# Nanobody replacements against Pcc1

The target is transcription factor Pcc1 from Thermofilum pendens.

Target sequence: MHASCACVSKSGAPLKAVVRVLGTEEEVSIIYRSLKPETEEVPRYRSKVSLSVEGGSLTLTIVSSKVSSLRASLNTYSRILLALLEIQGVVGEGARLRDSPPE

Starting nanobody, numbered sequentially rather than by an antibody scheme: QVQLVESGGGLVQAGGSLRLSCVVSGSISDYIFMGWYRQAPGKQRELVAAITPSGSTNYVDSVKGRFTISKDNAKKTVYLQMNSLKPEDTADYFCNLRLLSYTLPSVWGQGTQVTVSS

Modelled complex:
């Protein structure tokens, strides 16, 4: 399973971070089912968080107006995602968050 | 600070059932999940089951269909219903609270022993 993260910001647009997790359709579907409800709670850190899945690709998108809000949200959801990956026994090969410091 | 207290362990024959309880004392901060881990002698501690604040559950394959994790928010308690117990389920069982804040360590209970005889 492989994960990557990229931050995208364009003139006049809010800040955006995208985290992708690649795996089998079954692996990412289990992570999606567990994570989706957690992303639907009242927004924290003034960020919008969305989650989608296509085949073997899980995409977490975070949109914020401030870098501090983006960082807080990214740290929060990265910790949740890493914990879910540990639960599924998939932490390791290919699972890396590009814009999060490794632990 | 938050403390976890497990109960419900004991000696049971294969095929039997036990229900473990984990009571949380103190105020619960935002958390990632609560879960049950187990450790058999000479083995690493392994996840058994986890439950998220929204109620989503996950299980290790060896216990799927036999174990059920649940919670009661009003009682601040997490349960593990263990059915169709096997000798290989023998272990110390630990409750864990994985907090959302990365500056706070996970909270662990002291453990409760489950022994399954054949």

All structures and binding effects described here come from computational prediction, not from measurement.

## Design 1: N58→Y

The binder's N58, in CDR2, hydrogen-bonds to target S34 and Q88 and rests against I87. With N58→Y in place, the binder is predicted to outperform its parent, the starting nanobody.

Tyrosine keeps the bond to target S34 and lies against I87 and Q88. The pose shifts, bringing binder I32 onto target A83 and taking binder S56 off target S34. The ring probably buries more helix surface than the small amide does. This design becomes the parent.

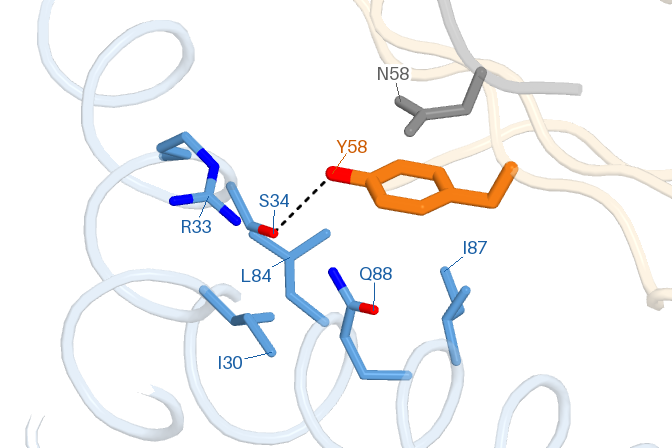
N58→Y, with the old side chain gray, the new one orange and target residues, including S34, I87 and Q88, blue. Here and below, any dashes link polar atoms that lie close in one sampled model; only those that persist from model to model count as bonds in the text.

## Design 2: D30→T, R98→V

Both binder residues form salt bridges, D30 in CDR1 with target R44 and R98 in CDR3 with target E86. The computed binding call for the pair is a large loss.

The model cannot place this binder reliably, so its contacts are unknown. Neither neutral side chain can form a salt bridge, which plausibly explains the loss. The parent stays.

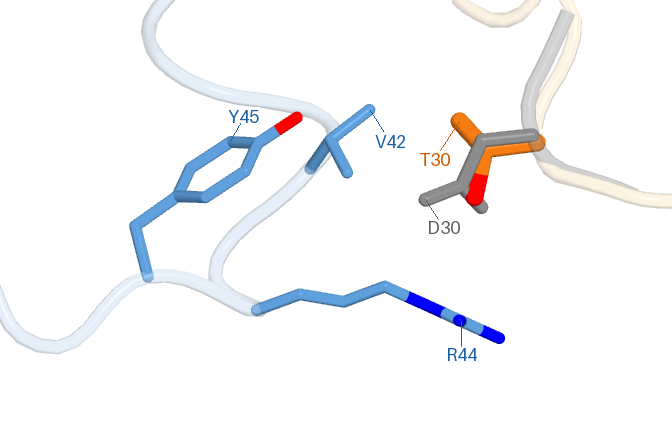
D30→T, overlaid on the parent's pose, near target V42, R44 and Y45.

## Design 3: F33→W, T52→Y

Binder F33 in CDR1 touches target I87, while T52 in CDR2 sits against target E38 and hydrogen-bonds to it. Should both replacements be made, recognition of the target is expected to deteriorate sharply.

No dependable pose emerges. Both new side chains are larger and may crowd the interface, and tyrosine would carry its hydroxyl far from where threonine holds it. Neither is kept.

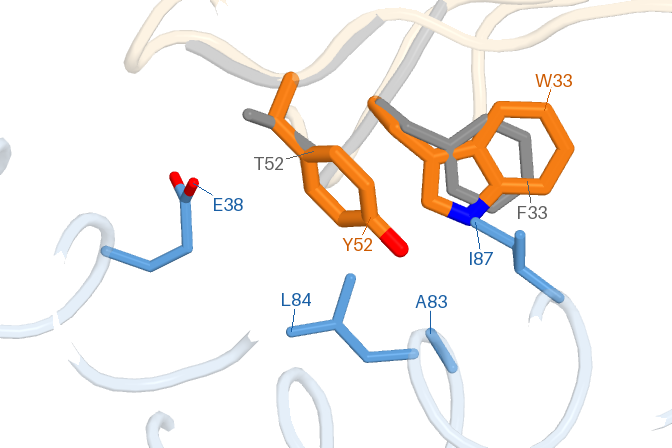
T52→Y and F33→W, overlaid on the parent's pose, with target E38, A83, L84 and I87.

## Design 4: L100→F, Y102→D, L104→N

In the binder's CDR3, L100 touches target T76 and makes a backbone hydrogen bond to R79. Binder Y102 leans on the same arginine, and binder L104 has no lasting contact. The likely effect of the three replacements is that predicted binding gets stronger.

In a shifted pose, F100 keeps the backbone bond and spreads over target R44, T76, R79 and I80, while D102 forms a salt bridge with R79. Binder N104 still has no steady partner, and framework W108 meets target D99. Broader packing and the new charge pair may both contribute. All three replacements carry forward.

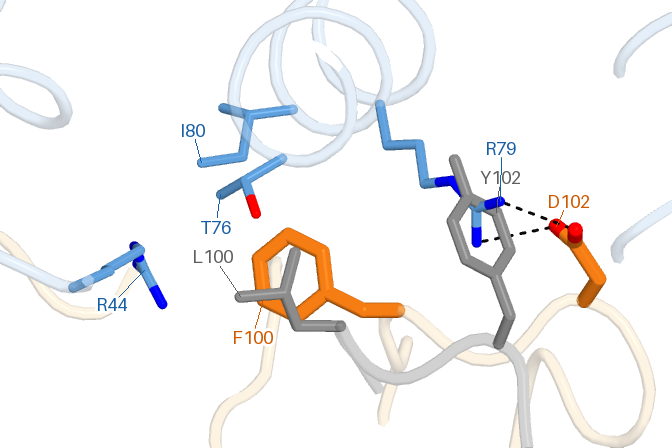
L100→F and Y102→D, with the old binder overlaid on the new pose, beside target R44, T76, R79 and I80.

## Design 5: F33→M, F100→D

Binder F33 now contacts target A83 and I87, and binder F100 covers target R44, T76, R79 and I80. The replacements leave the binder's modelled hold on the target tighter than the parent's.

Flexible M33 reaches target L84 as well as A83 and I87. D100 forms salt bridges with both target arginines and a hydrogen bond to T76. Binder Y31 gains a backbone bond to target R44, and target A83 trades contact with binder I32 for binder R98. An acid seems well suited between two arginines, although methionine may share the credit. This is the new parent.

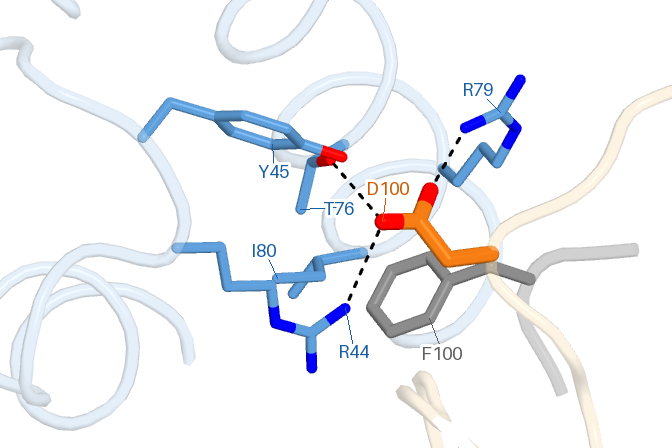
F100→D among target R44, Y45, T76, R79 and I80.

## Design 6: R98→D, S101→W

In CDR3, binder R98 lies against target A83 and pairs with E86, while binder S101 only grazes target R79. Introduced into this binder, the replacements are a major predicted setback for binding.

The binder's placement is uncertain. Aspartate would face target E86 with a like charge, so repulsion is a reasonable guess, and the bulky tryptophan may add strain. The parent is retained.

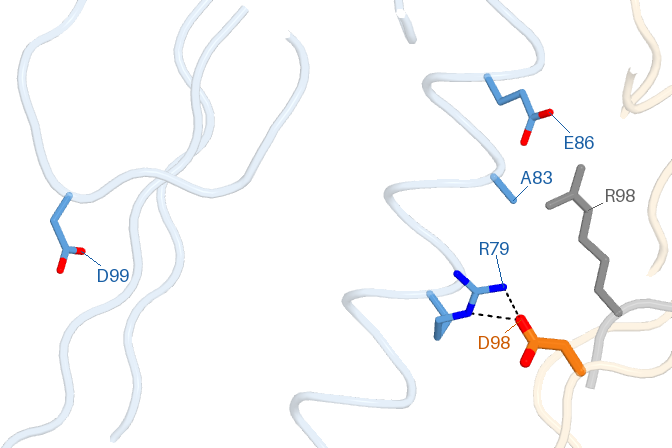
R98→D near target R79, A83 and E86.

## Design 7: S54→L, S56→N, R98→K

In CDR2, S54 touches target P37 and E41 and hydrogen-bonds to E38 through both backbone and side chain. Binder S56 skims target P37 and E38, and binder R98 engages target A83 and E86. With these replacements in place, the binder is predicted to underperform the parent by a wide margin.

There is no trustworthy pose to inspect. Leucine lacks the hydroxyl that bonds to target E38, and lysine, though positive, may not reproduce arginine's reach. All three are dropped.

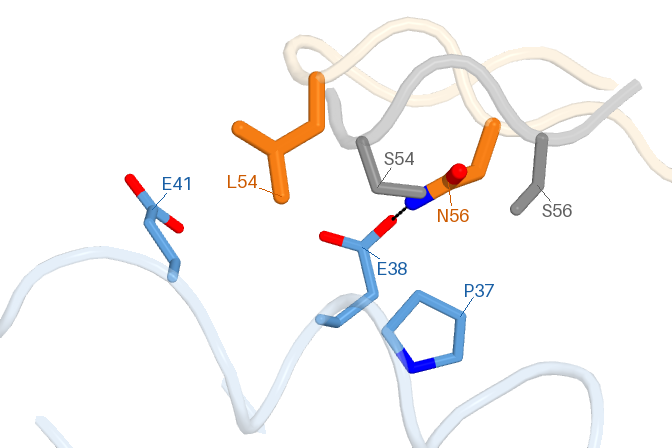
S54→L and S56→N beside target P37, E38 and E41.

## Design 8: D100→F, S101→D, D102→Q

Binder D100 bonds to target R44, T76 and R79. That last arginine also pairs with binder D102 and brushes binder S101. The computed binding call for this CDR3 set is a heavy loss.

The pose moves. F100 touches target T76 and I80 and makes a backbone bond to R79, but D101 and Q102 make only glancing contact. Binder Y31 loses its bond to target R44, and binder S54 leaves target E41. The acid at 101 apparently cannot make up for the salt bridges lost on either side. The parent stands.

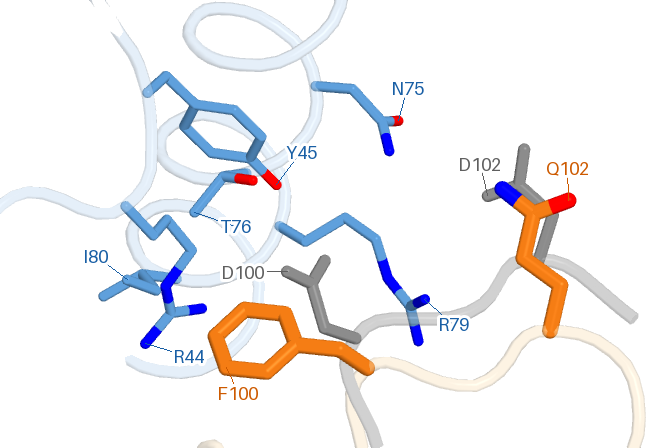
D100→F and D102→Q with target R44, N75, T76, R79 and I80.

## Design 9: M33→F, Y58→L

Binder M33 and Y58 share target L84 and I87, with the methionine also touching A83 and the tyrosine S34. Should both be replaced, recognition is predicted to deteriorate severely.

The model settles on no clear pose. Phenylalanine at 33 is compatible with a defined pose in earlier parents, which casts some suspicion on losing the tyrosine ring, but the two effects are not separated. Neither carries forward.

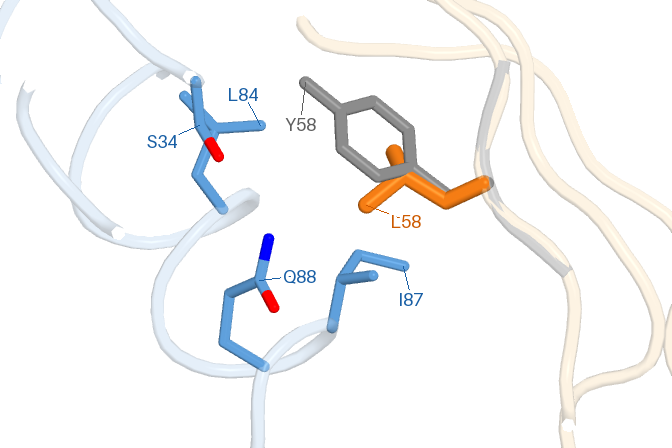
Y58→L, overlaid on the parent's pose, near target S34, L84, I87 and Q88.

## Design 10: D30→E, R98→Y, L99→N

Binder D30 pairs with target R44, binder R98 engages target A83 and E86, and L99 in CDR3 lightly brushes target R79. The likely effect of these replacements is that modelled binding gets much weaker.

The complex is too uncertain for contacts to be read. Glutamate preserves the charge at 30 whereas tyrosine removes it at 98, so leaving target E86 unpaired is one plausible cause. The parent is unchanged.

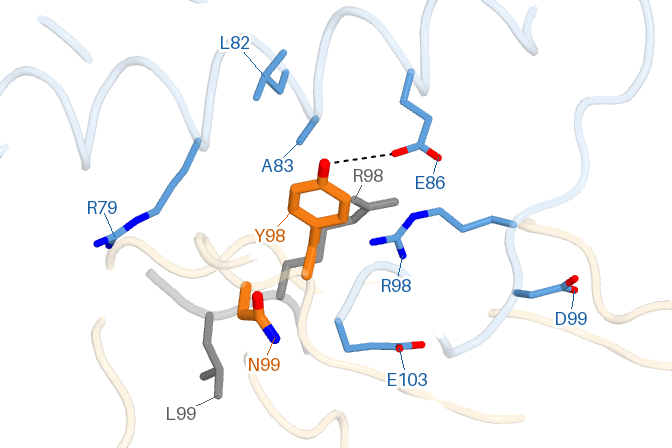
R98→Y and L99→N near target R79, L82, A83 and E86.

## Design 11: D100→F, S101→D

Binder D100 bridges target R44 and R79 and bonds to T76, while binder S101 hardly reaches R79. The replacements leave the binder's predicted hold far looser than the parent's.

In a shifted pose, F100 lies against target T76, R79 and I80, with a backbone bond to R79, and D101 stays peripheral. Target R44 loses its packing with binder D30 and its bond to binder Y31. Unlike design 8, this one retains D102, which suggests that acid is not enough to compensate. The pair is set aside.

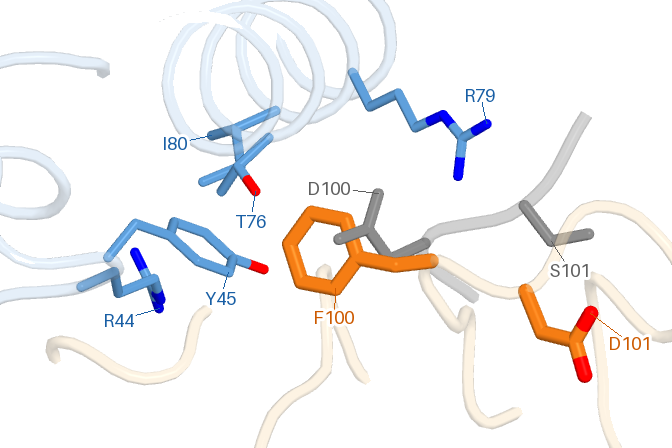
D100→F and S101→D with target R44, T76, R79 and I80.

## Design 12: D30→Q, I32→L, S101→E

In CDR1, D30 pairs with target R44 and I32 rests on target R79 and I80. Binder S101 sits at the fringe of R79. Introduced together, the replacements are a predicted setback for binding.

Q30 offers target R44 only a hydrogen bond, while L32 and E101 make the same contacts as their predecessors. Target R44 also loses its salt bridge to binder D100 and its bond to binder Y31, and binder S54 slips off target E41. A weakened network around R44 is the likely cost. The parent stays.

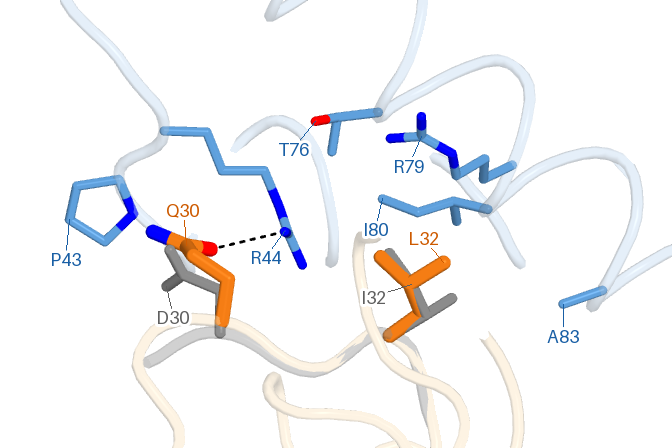
I32→L and D30→Q near target R44, R79 and I80.

## Design 13: D30→S, D100→F

Both binder aspartates form salt bridges with target R44, and D100 also holds target T76 and R79. With these replacements in place, the binder is expected to underperform the parent.

S30 scarcely reaches target R44, and binder Y31 loses its bond there. F100 covers target T76, R79 and I80 with a backbone bond to R79, and framework L47 picks up target V90. Packing apparently does not repay the lost charge pairs. The contacts do not explain why the loss is milder than in design 11. Neither replacement is kept.

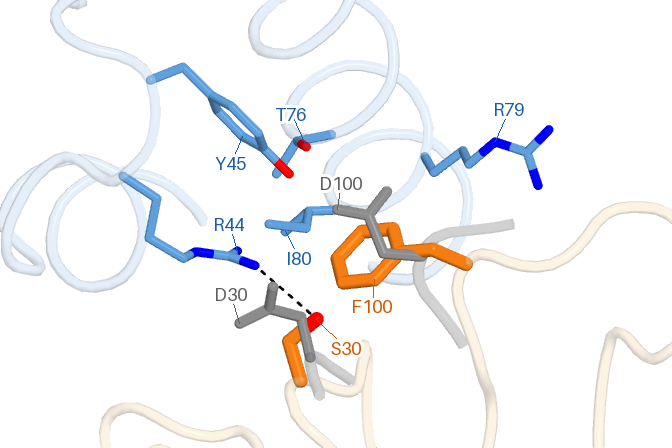
D100→F and D30→S beside target R44, T76, R79 and I80.

## Design 14: Y31→W, M33→F, D100→Q

In CDR1, Y31 makes a backbone bond to target R44, and M33 covers target A83, L84 and I87. Binder D100 links target R44, T76 and R79. The computed binding call for the trio is a loss.

The pose shifts, W31 finds no stable partner, and F33 misses target L84. Q100 bonds to the backbone of target T76 and touches T76 and R79 without salt bridges. Packing also lapses between binder D30 and target R44, and between binder R98 and target A83. Lost charge and reduced packing may both matter. The parent is retained.

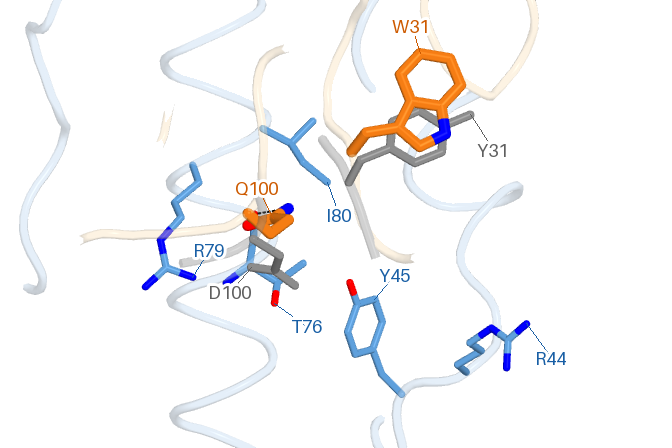
D100→Q and Y31→W with target R44, Y45, T76 and R79.

## Design 15: S54→N, S56→L

Binder S54 nestles against target P37 and E41 and hydrogen-bonds to E38, while binder S56 only skirts P37 and E38. Should both serines be replaced, recognition is predicted to deteriorate greatly.

No convincing placement is found. As in design 7, both positions grow, but here binder R98 is intact. This suggests that the CDR2 turn has little room against the target, though either position could be responsible. Both replacements are dropped.

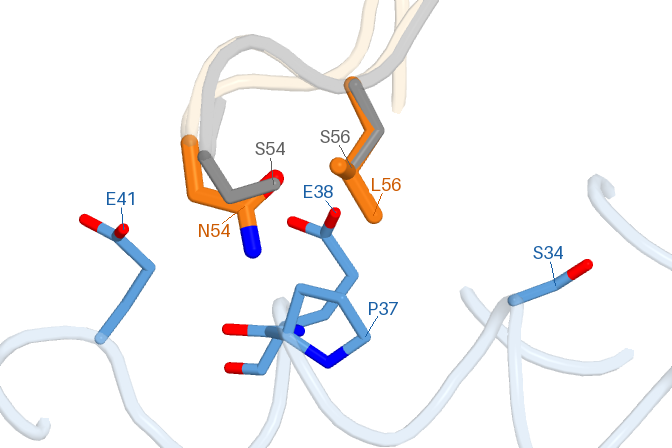
S54→N and S56→L, overlaid on the parent's pose, beside target S34, P37, E38 and E41.

## Design 16: S54→L, R98→H

Binder S54 bonds to target E38, and binder R98 reaches across target A83 to E86. The likely effect of the pair is that computed binding gets far weaker.

The pose is again unresolved. Leucine has no side-chain hydrogen bond to offer, and histidine is shorter than arginine and mostly uncharged, so two polar anchors probably go at once. The parent stands.

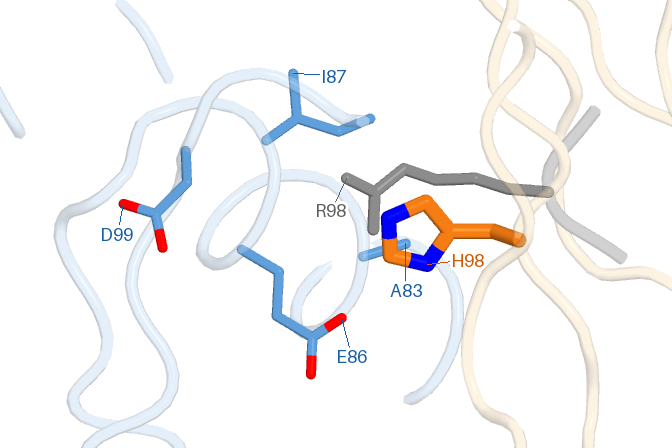
R98→H near target A83, E86 and I87.

## Design 17: Y31→L, D100→N

Binder Y31 has a backbone bond to target R44, and binder D100 pairs with target R44 and R79 while bonding to T76. The replacements leave the binder's modelled hold much looser than the parent's.

L31 preserves the backbone bond. N100 hydrogen-bonds to target Y45, T76 and R79 but forms no salt bridge. Binder D30 gains a bond to target Y45 and loses its packing against R44. Asparagine closely matches aspartate in shape, so the missing charge is a likely cause, although losing the tyrosine may also count. Neither carries forward.

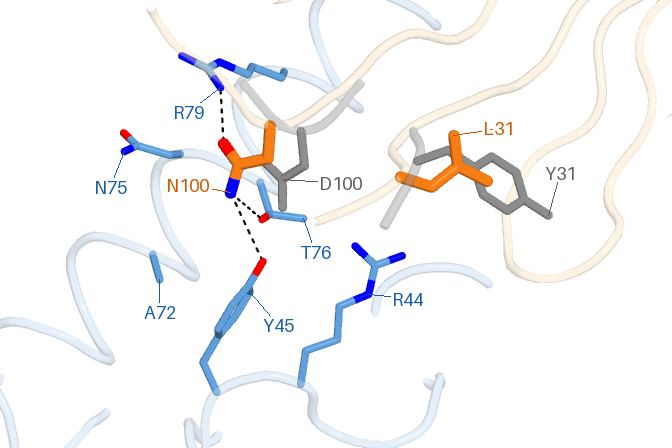
D100→N and Y31→L with target R44, Y45, T76 and R79.

## Overall result

Design 5 is the best, carrying F33→M, N58→Y, L100→D, Y102→D and L104→N. It is predicted to bind far better than the starting nanobody, and its interface is modelled with moderate confidence.

Final sequence: QVQLVESGGGLVQAGGSLRLSCVVSGSISDYIMMGWYRQAPGKQRELVAAITPSGSTYYVDSVKGRFTISKDNAKKTVYLQMNSLKPEDTADYFCNLRLDSDTNPSVWGQGTQVTVSS

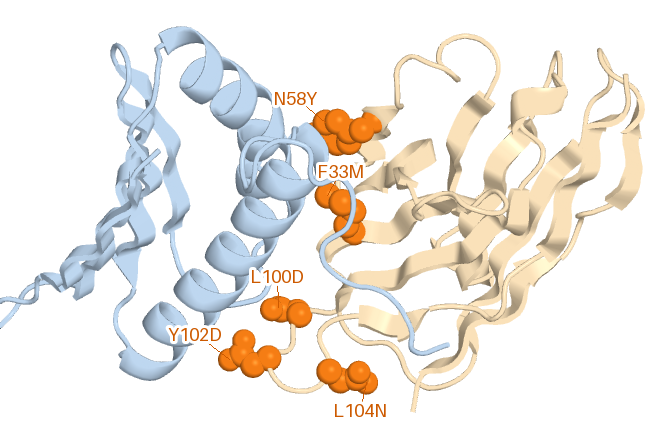
The whole final complex, with the target pale blue, the binder pale orange and side chains that differ from the start as orange spheres.

## What Pcc1 wants from a binder

The predictions favor well-placed complementary charges. Binder D30 and D100 pair with target R44, binder D100 and D102 with target R79, and binder R98 with target E86.

They also favor nonpolar cover along the target helix bearing I80, A83, L84 and I87, supplied by the binder's branched I32, flexible M33, aromatic Y58 and framework L47. Around target E38, the preference is for small hydroxyl side chains, as in binder T52 and S54. Framework Y37 and W108 add contacts with target L97 and P101, respectively.

The predictions disfavor neutralizing binder position 30 or 100, moving the acid from 100 to 101, replacing R98, or enlarging the small residues of CDR2. Only N58→Y is tested alone, so the other preferences are inferences from combined replacements and their modelled contacts.